Side-chain swaps in a nanobody against a Bizionia dehydratase

The target is the 3-hydroxymyristoyl/3-hydroxydecanoyl-(acyl carrier protein) dehydratase of Bizionia. The site combines loops with parts of helices and a strand, and the binder is a 122-residue nanobody.

Target sequence: MIFGMTLNKMTEKSFTLPITNSAIIKELIPHREPVLLVDGLIHFEPQKAKASLTVLETNIFVENQKLSETGLLEHMAQTAALYTGYKFRSQNKPIKEGMIAAIKSASILNVPQINDTIISEVFITYEAEMLTQVSVTTSLNDTIIATATMSTVLNN

Starting binder sequence: DVQLVESGGGLVQAGGSLRLSCAASGFTFSSTIMYWGRQAPGKGREWVSAISKKSGKTAYASSVKGRFTISRDNAKNTLYLQMNNLKPEDTALYYCARRRVGVEPEIMKTYWGQGTQVTVSS

Here is the predicted structure of the unmutated complex.
């Protein structure tokens, strides 16, 4: 019982939301510095998740004190990856290899500046064995600044 | 056609230095963040260093920081990696890379060169 309680406590503590520990985030997705563009998993439920990023001046995607559009799209894609990673880990399933992300559409109304914190929310819009489609909405101060539709296809 | 051609690898004694080059073509080099990665035998590919479009920002994996220096010459479409104080654990196939982000039909994809072998003997 003590070993069982200790193991459950450690497992539960490691994945209790919100997750802001970079070591735990790196267990959920393969991305690493300098291309790790999520710093928090705030919320998770079936078919939905929220992730965060505070834009640091040292971020290699920052140009002229703003996160580039490319950096913003990377963050949005990594929010979708975080959803999948957390889902698989919570089910004791391995991360499926060979996933390829495609951006079907994107609308960028504004980009964040250094020190801004953006929140992205992913919604699963279609899910089949080999294809997942998602909608991602990114907000700054509760104002939508970008949306995107993305898909993942298993390489097999 | 995107091409990334690495050169400058070789056999070197521990503590020695090498300078890698990557000749790039088929895309607007000066508008692209560029990367070095490596793959040691029996291991997965890992990132090593990155450099911004304007060379104003660089990033390094902790294992190479202080020993390796990334640079670029946008006039020559060439990426460089100066490697100093080399260690046996630096032995790997070294690749330059760019990451493309675009809306369909183009996908988020990393393009890698063929690699150049670096072997560090003790």
């Amino acid at each position: 019982m003590i070993f069982g309680m200790t193991l459950n406590k450690m497992t539960e503590k490691s994945f209790t939301l919100p997750i802001t520990n970079s070591a735990i985030i790196k267990e959920l997705i393969p991305h690493r510095e300098p291309v790790l563009l999520v710093d928090g998993l705030i919320h998770f439920e079936p078919q939905k998740a929220k992730a965060s990023l505070t834009v640091l001046e040292t971020n290699i995607f920052v140009e002229n004190q703003k996160l580039s559009e490319t950096g913003l799209l990377e963050h949005m894609a990594q929010t979708a990856a975080l959803y999948t990673g957390y889902k698989f880990r919570s089910q004791n399933k391995p991360i499926k290899e060979g996933m390829i992300a495609a951006i079907k559409s994107a609308s960028i109304l504004n980009v964040p500046q250094i020190n801004d914190t953006i929140i992205s929310e992913v919604f699963i819009t279609y899910e089949a064995e080999m294809l997942t489609q998602v909608s991602v909405t990114t907000s700054l101060n509760d104002t939508i600044i970008a949306t995107a539709t993305m898909s993942t296809v298993l390489n097999n | 056609d995107v091409q990334l051609v690495e050169s400058g690898g070789g056999l070197v004694q521990a503590g020695g230095s090498l300078r890698l080059s990557c000749a790039a073509s088929g895309f607007t080099f000066s508008s692209t963040i560029m990367y070095w990665g490596r793959q040691a035998p029996g291991k997965g590919r890992e990132w090593v260093s990155a450099i911004s479009k304007k060379s104003g920002k660089t990033a390094y994996a902790s294992s190479v920081k202080g020993r390796f220096t990334i640079s670029r010459d946008n006039a020559k479409n060439t990426l460089y990696l100066q490697m100093n104080n080399l260690k046996p654990e630096d032995t790997a196939l070294y690749y330059c890379a760019r990451r493309r982000v675009g809306v369909e039909p183009e996908i988020m994809k990393t393009y890698w060169g063929q690699g150049t072998q670096v072997t560090v003997s003790s």

All structures and outcomes here come from computational prediction, not measurement. Residues are numbered sequentially along each chain, not by an antibody scheme. Each candidate makes swaps in the working design, the best binder so far, and is compared with it.

Problem. True or false: R to P at position 99 with I to L at position 107, both in CDR3, would favor binding.

Solution. False; the pair is predicted to disfavor binding and is dropped. Binder R99 forms a salt bridge with target E74, and binder I107 rests against target I100 and A102. The candidate has no reliable pose. Proline removes the charge, but neither swap can be blamed alone.

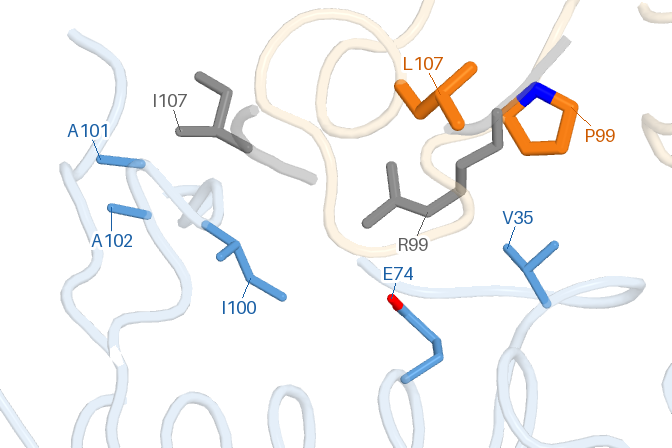
R to P at position 99 and I to L at position 107, with old side chains gray, new ones orange, and target residues including E74, I100 and A102 blue. The close-ups each come from a single predicted structure, whose polar contacts are dashed; the discussion ignores those that don't recur across predictions.

Problem. What does V to T at position 103, in CDR3, do to affinity?

Solution. It sharply reduces predicted affinity, so valine stays. Binder V103 lies against target I103 and S105, whereas the threonine candidate cannot be placed with confidence. Threonine is similar in shape, so its hydroxyl may be costly to bury.

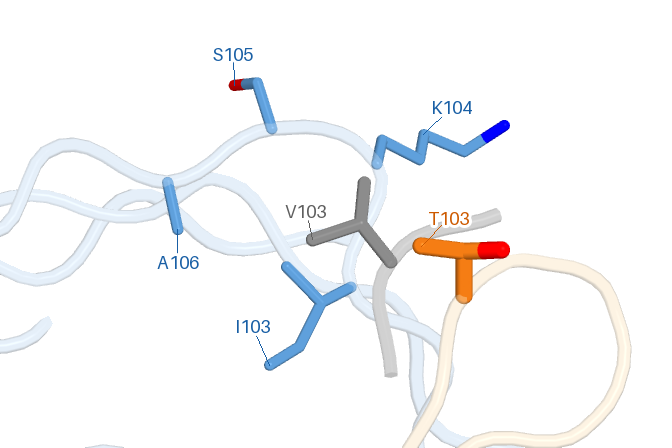
V to T at position 103, with target I103, K104, S105 and A106.

Problem. How does M to L at position 108, in CDR3, alter recognition of the target?

Solution. Predicted recognition worsens greatly, and methionine is kept. Binder M108 nestles among target E74, A77, A101 and I103, with a backbone hydrogen bond to A101. Leucine yields no dependable pose, perhaps because a branched chain fits this space less well than a flexible one.

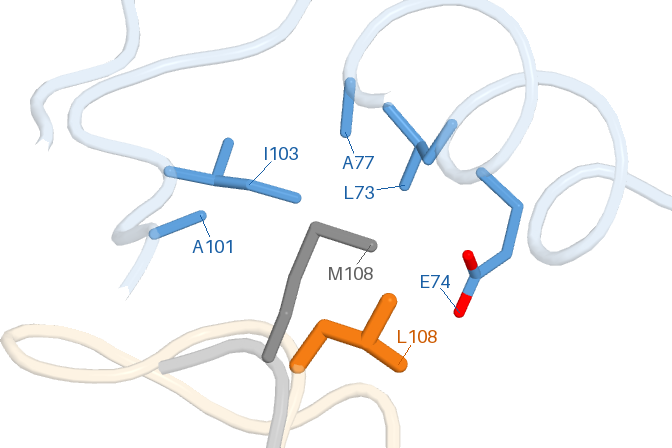
M to L at position 108, laid onto the working design's pose, with target E74, A77, A101 and I103.

Problem. True or false: K to M at position 57, in CDR2, would favor binding.

Solution. False; it is expected to disfavor binding strongly and is discarded. Binder K57 donates hydrogen bonds to the backbone of target E57, N59 and V62. Methionine lacks the amino group these require, which may explain why the candidate's placement is uncertain.

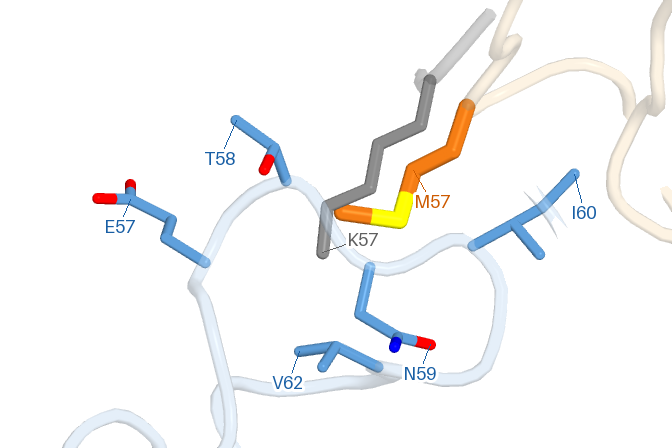
K to M at position 57, with target E57, N59 and V62.

Problem. What do E to Y at position 104 and M to W at position 108, both in CDR3, do to affinity?

Solution. They reduce predicted affinity, and neither is kept. Binder E104 pairs its backbone with target I103 and touches target K104, while binder M108 sits against the helix and strand. No trustworthy pose emerges afterward. Tryptophan may be too bulky, but the effects cannot be separated.

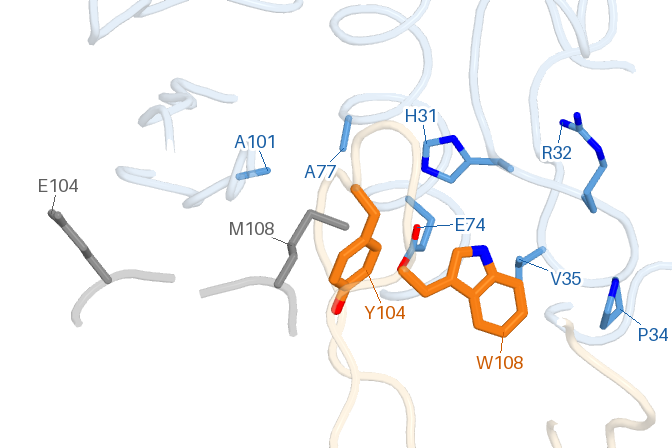
M to W at position 108 and E to Y at position 104, laid onto the working design's pose, with target E74, A77 and A101.

Problem. How does E to G at position 106, in CDR3, alter recognition?

Solution. Predicted recognition improves, and this becomes the working design. Binder E106 only grazes target I103, whereas glycine forms a backbone hydrogen bond with it. That target residue loses its bond to binder E104 and its packing with binder V103. Glycine's flexibility plausibly lets the loop meet the strand more comfortably.

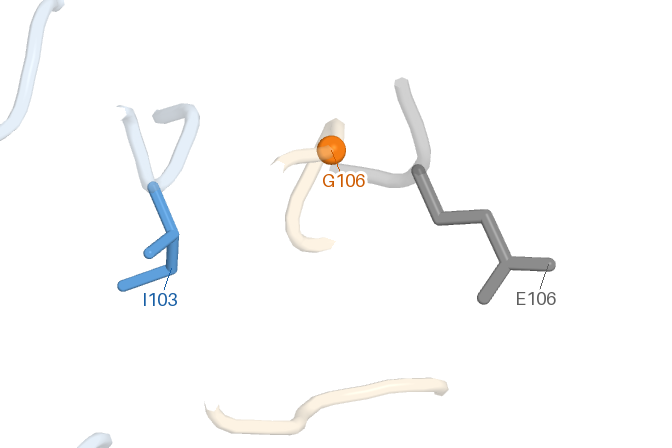
E to G at position 106, with target I103.

Problem. True or false: G to S at position 102, in CDR3, would favor binding.

Solution. True, by prediction, and serine is carried forward. Both residues merely brush target I103, so local contacts do not explain the gain. Elsewhere, binder Y35 gains packing with target P34, binder W47 meets target E33, and binder K57 bonds to the backbone of target N59.

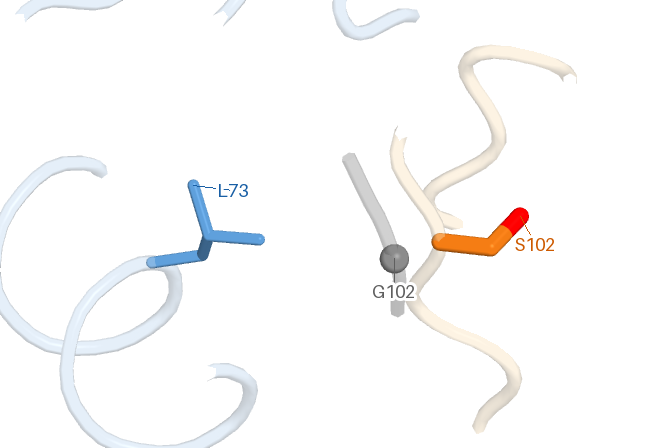
G to S at position 102, with target L73.

Problem. What does Y to Q at position 35, in CDR1, do to affinity?

Solution. Predicted affinity falls steeply, so tyrosine stays. Binder Y35 leans on target P34, and with glutamine no convincing pose is found. Aromatic rings pack well against proline, and a flexible polar amide is probably a poor substitute.

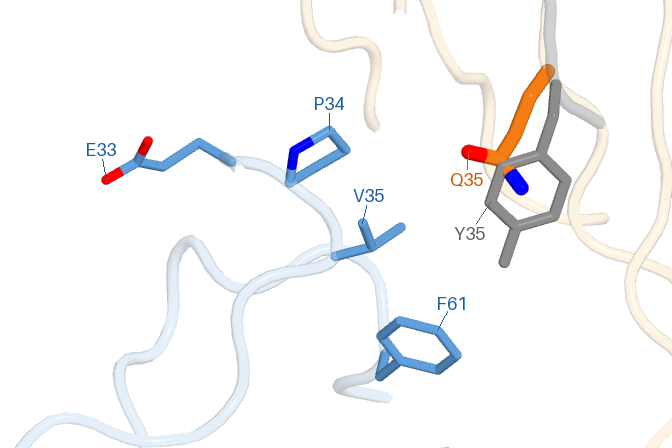
Y to Q at position 35, with target P34, V35 and F61.

Problem. How do A to G at position 50, in CDR2, and M to I at position 108, in CDR3, alter recognition?

Solution. Modelled recognition worsens, and both are dropped. Either residue at binder position 50 only skims the target. Binder M108 reaches target L73, A77, I100 and I103, but isoleucine keeps only I103. Among other changes, binder R99 loses a salt bridge with target E33. Reduced packing is a plausible cause, though neither swap is isolated.

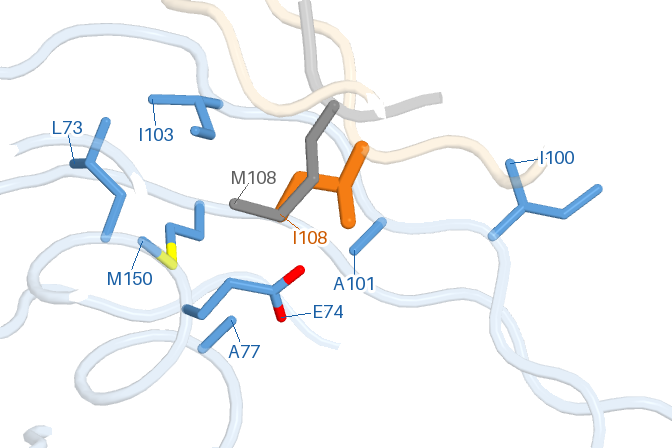
M to I at position 108, with target L73, A77, I100 and I103.

Problem. True or false: V to L at position 101, in CDR3, would favor binding.

Solution. False; predicted binding is much weaker, and valine remains. Binder V101 fits against T70 and L73 on a target helix. The leucine candidate has no settled pose, suggesting too little room for a longer side chain.

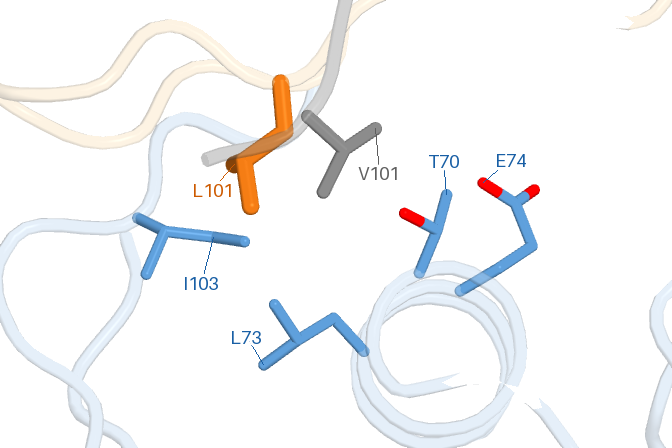
V to L at position 101, with target T70 and L73.

Problem. What does R to M at position 99, in CDR3, do to affinity?

Solution. It greatly reduces computed affinity and is rejected. Binder R99 forms salt bridges with target E33 and E74, which neutral methionine cannot supply. Methionine instead touches target V35 in a shifted pose, and binder K53 loses its salt bridge with target E63. New hydrogen bonds from binder R100 and S102 apparently fail to compensate.

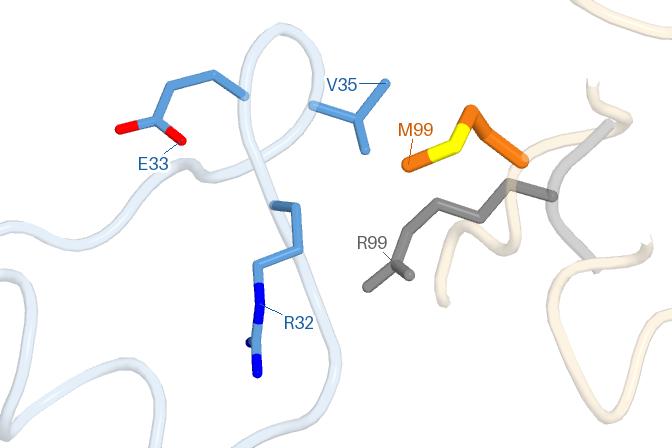
R to M at position 99, with the old binder laid onto the new pose beside target R32, E33 and V35.

Problem. How does R to K at position 99 alter recognition?

Solution. Predicted recognition worsens severely, so arginine stays. Lysine keeps the charge, yet gives no reliable pose. Bridging to target E33 and E74 may depend on arginine's longer reach and broad, hydrogen-bonding guanidinium group.

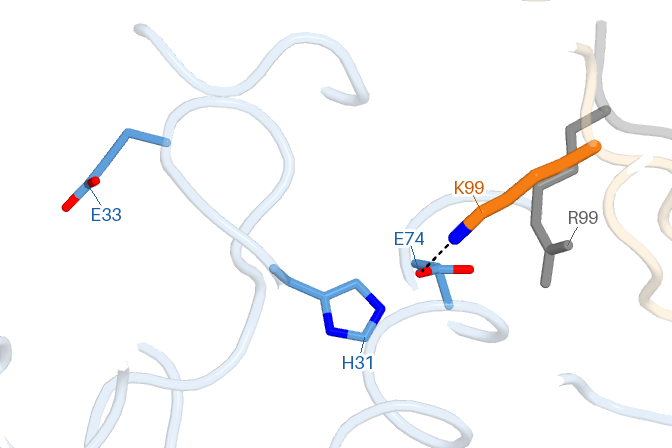
R to K at position 99, with target H31, E33 and E74.

Problem. True or false: S to Y at position 52, in CDR2, would favor binding.

Solution. False; it is predicted to disfavor binding heavily and is set aside. Binder S52 hardly meets target I60, while tyrosine contacts target I60, F61 and E63 and hydrogen-bonds to target S68. However, the pose moves, separating binder K53 from target E63 and breaking binder K57's bond to target V62. The ring seems to gain contacts at its neighbors' expense.

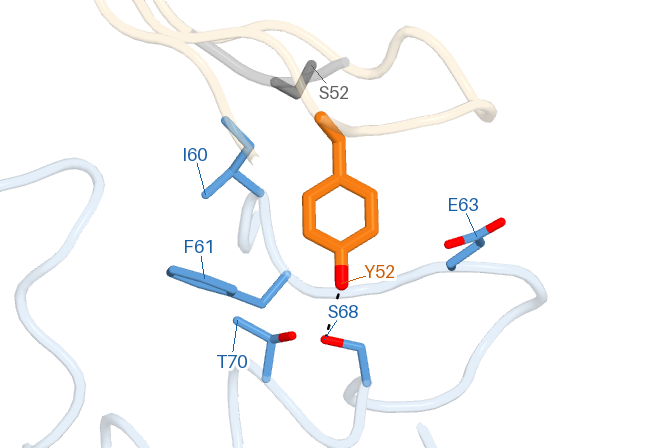
S to Y at position 52, with target I60, F61, E63 and S68.

Problem. What do S to G at position 55 and G to D at position 56, both in CDR2, do to affinity?

Solution. They raise predicted affinity, and both join the working design. Neither position holds a steady target contact before or after, so the pair may act through loop shape. Among other changes, binder W47 gains a hydrogen bond to the backbone of target H31 and binder M108 meets target E74, while binder R99 loses its bridge to target E33.

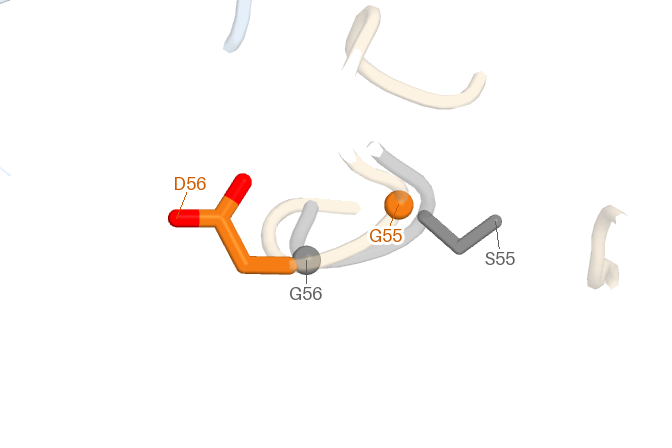
S to G at position 55 and G to D at position 56, with no target residue near enough to draw.

Problem. How does K to T at position 57, in CDR2, alter recognition?

Solution. Modelled recognition becomes far poorer, and lysine is retained. Threonine preserves packing against target I60 but loses the hydrogen bonds to the backbone of target E57 and V62. As with methionine, the missing feature appears to be a long-reaching amino group.

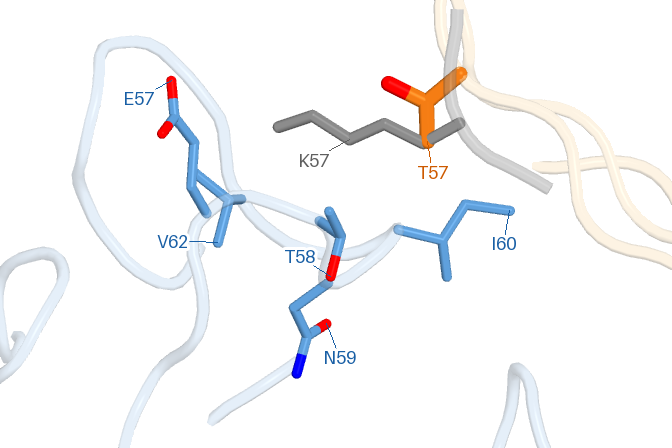
K to T at position 57, with target E57, I60 and V62.

Problem. True or false: V to A at position 101, in CDR3, would favor binding.

Solution. False; expected binding drops sharply, so valine stays. Alanine leaves the pose uncertain and probably cannot cover target T70 and L73 as valine does. Since leucine also fares badly, this spot appears selective for size and shape.

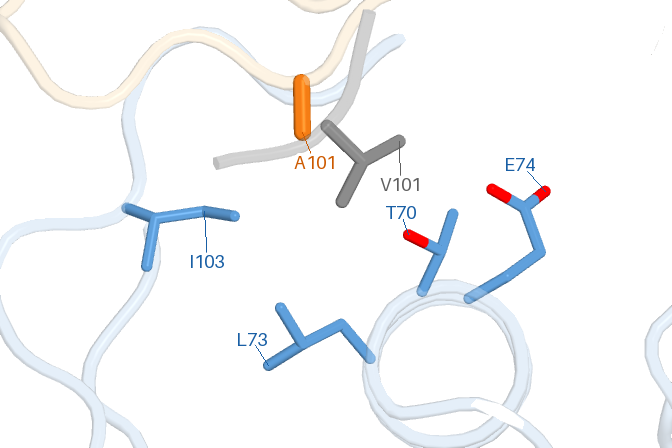
V to A at position 101, with target T70 and L73.

Problem. What does Y to L at position 35, in CDR1, do to affinity?

Solution. It lowers predicted affinity and is not kept. Binder Y35 now lightly touches target V35 and F61, and leucine grazes only V35. Binder K57 also loses its bond to the backbone of target E57. Such faint local contacts explain little of the decline.

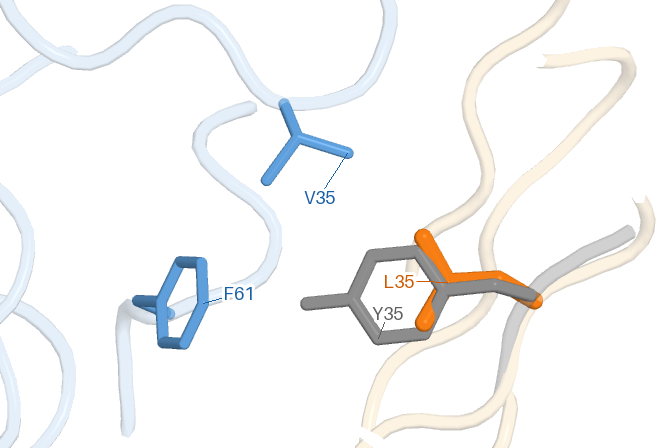
Y to L at position 35, with target V35 and F61.

Problem. How does S to P at position 102, in CDR3, alter recognition?

Solution. Predicted recognition worsens greatly, and serine stays. Proline presses more closely on target I103 than serine does, but binder framework residue W47 loses its contacts with target H31, E33 and P34. A stiffer loop may change how the rest of the binder sits.

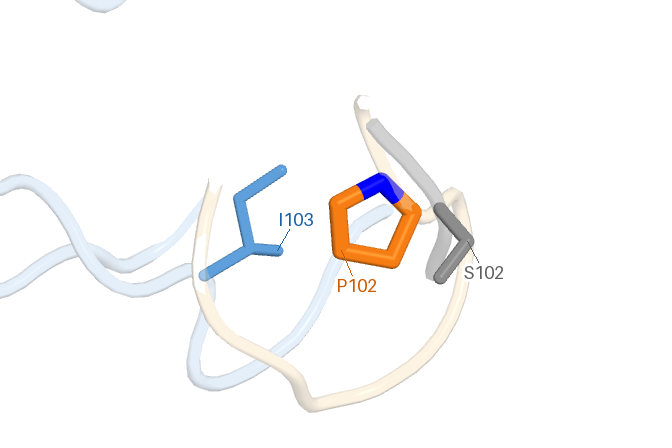
S to P at position 102, with target I103.

The best design of the series carries S to G at position 55, G to D at position 56, G to S at position 102 and E to G at position 106. It ranks far above the start, and its interface is predicted with confidence.

Final binder sequence: DVQLVESGGGLVQAGGSLRLSCAASGFTFSSTIMYWGRQAPGKGREWVSAISKKGDKTAYASSVKGRFTISRDNAKNTLYLQMNNLKPEDTALYYCARRRVSVEPGIMKTYWGQGTQVTVSS

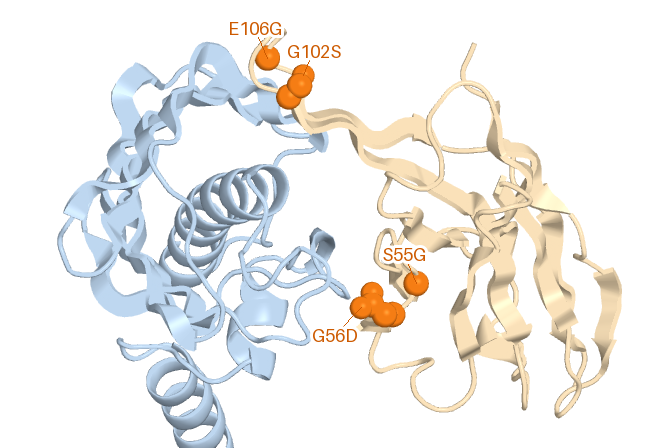
The whole final complex, with the target pale blue, the binder pale orange and side chains that differ from the start as orange spheres.

Against this target, the predictions favor specific positive side chains on the binder: arginine at 99 for target E74, and lysine at 57 for the loop backbone at target E57 and V62. They also favor closely fitted nonpolar residues: valine at 101 against target T70 and L73, valine at 103 against the strand, and methionine at 108 among target L73, E74, A77 and I103. Binder I33, W47 and K53 contact target F61, E33 and E63 respectively, though no swap tests them.

Around this core, the predictions prefer a binder with tyrosine at 35, serine at 52 and 102, glycine at 106, and glycine and aspartate together at 55 and 56. They argue against bulk at 52, proline at 102, and even conservative-looking replacements at 99, 101, 103 and 108.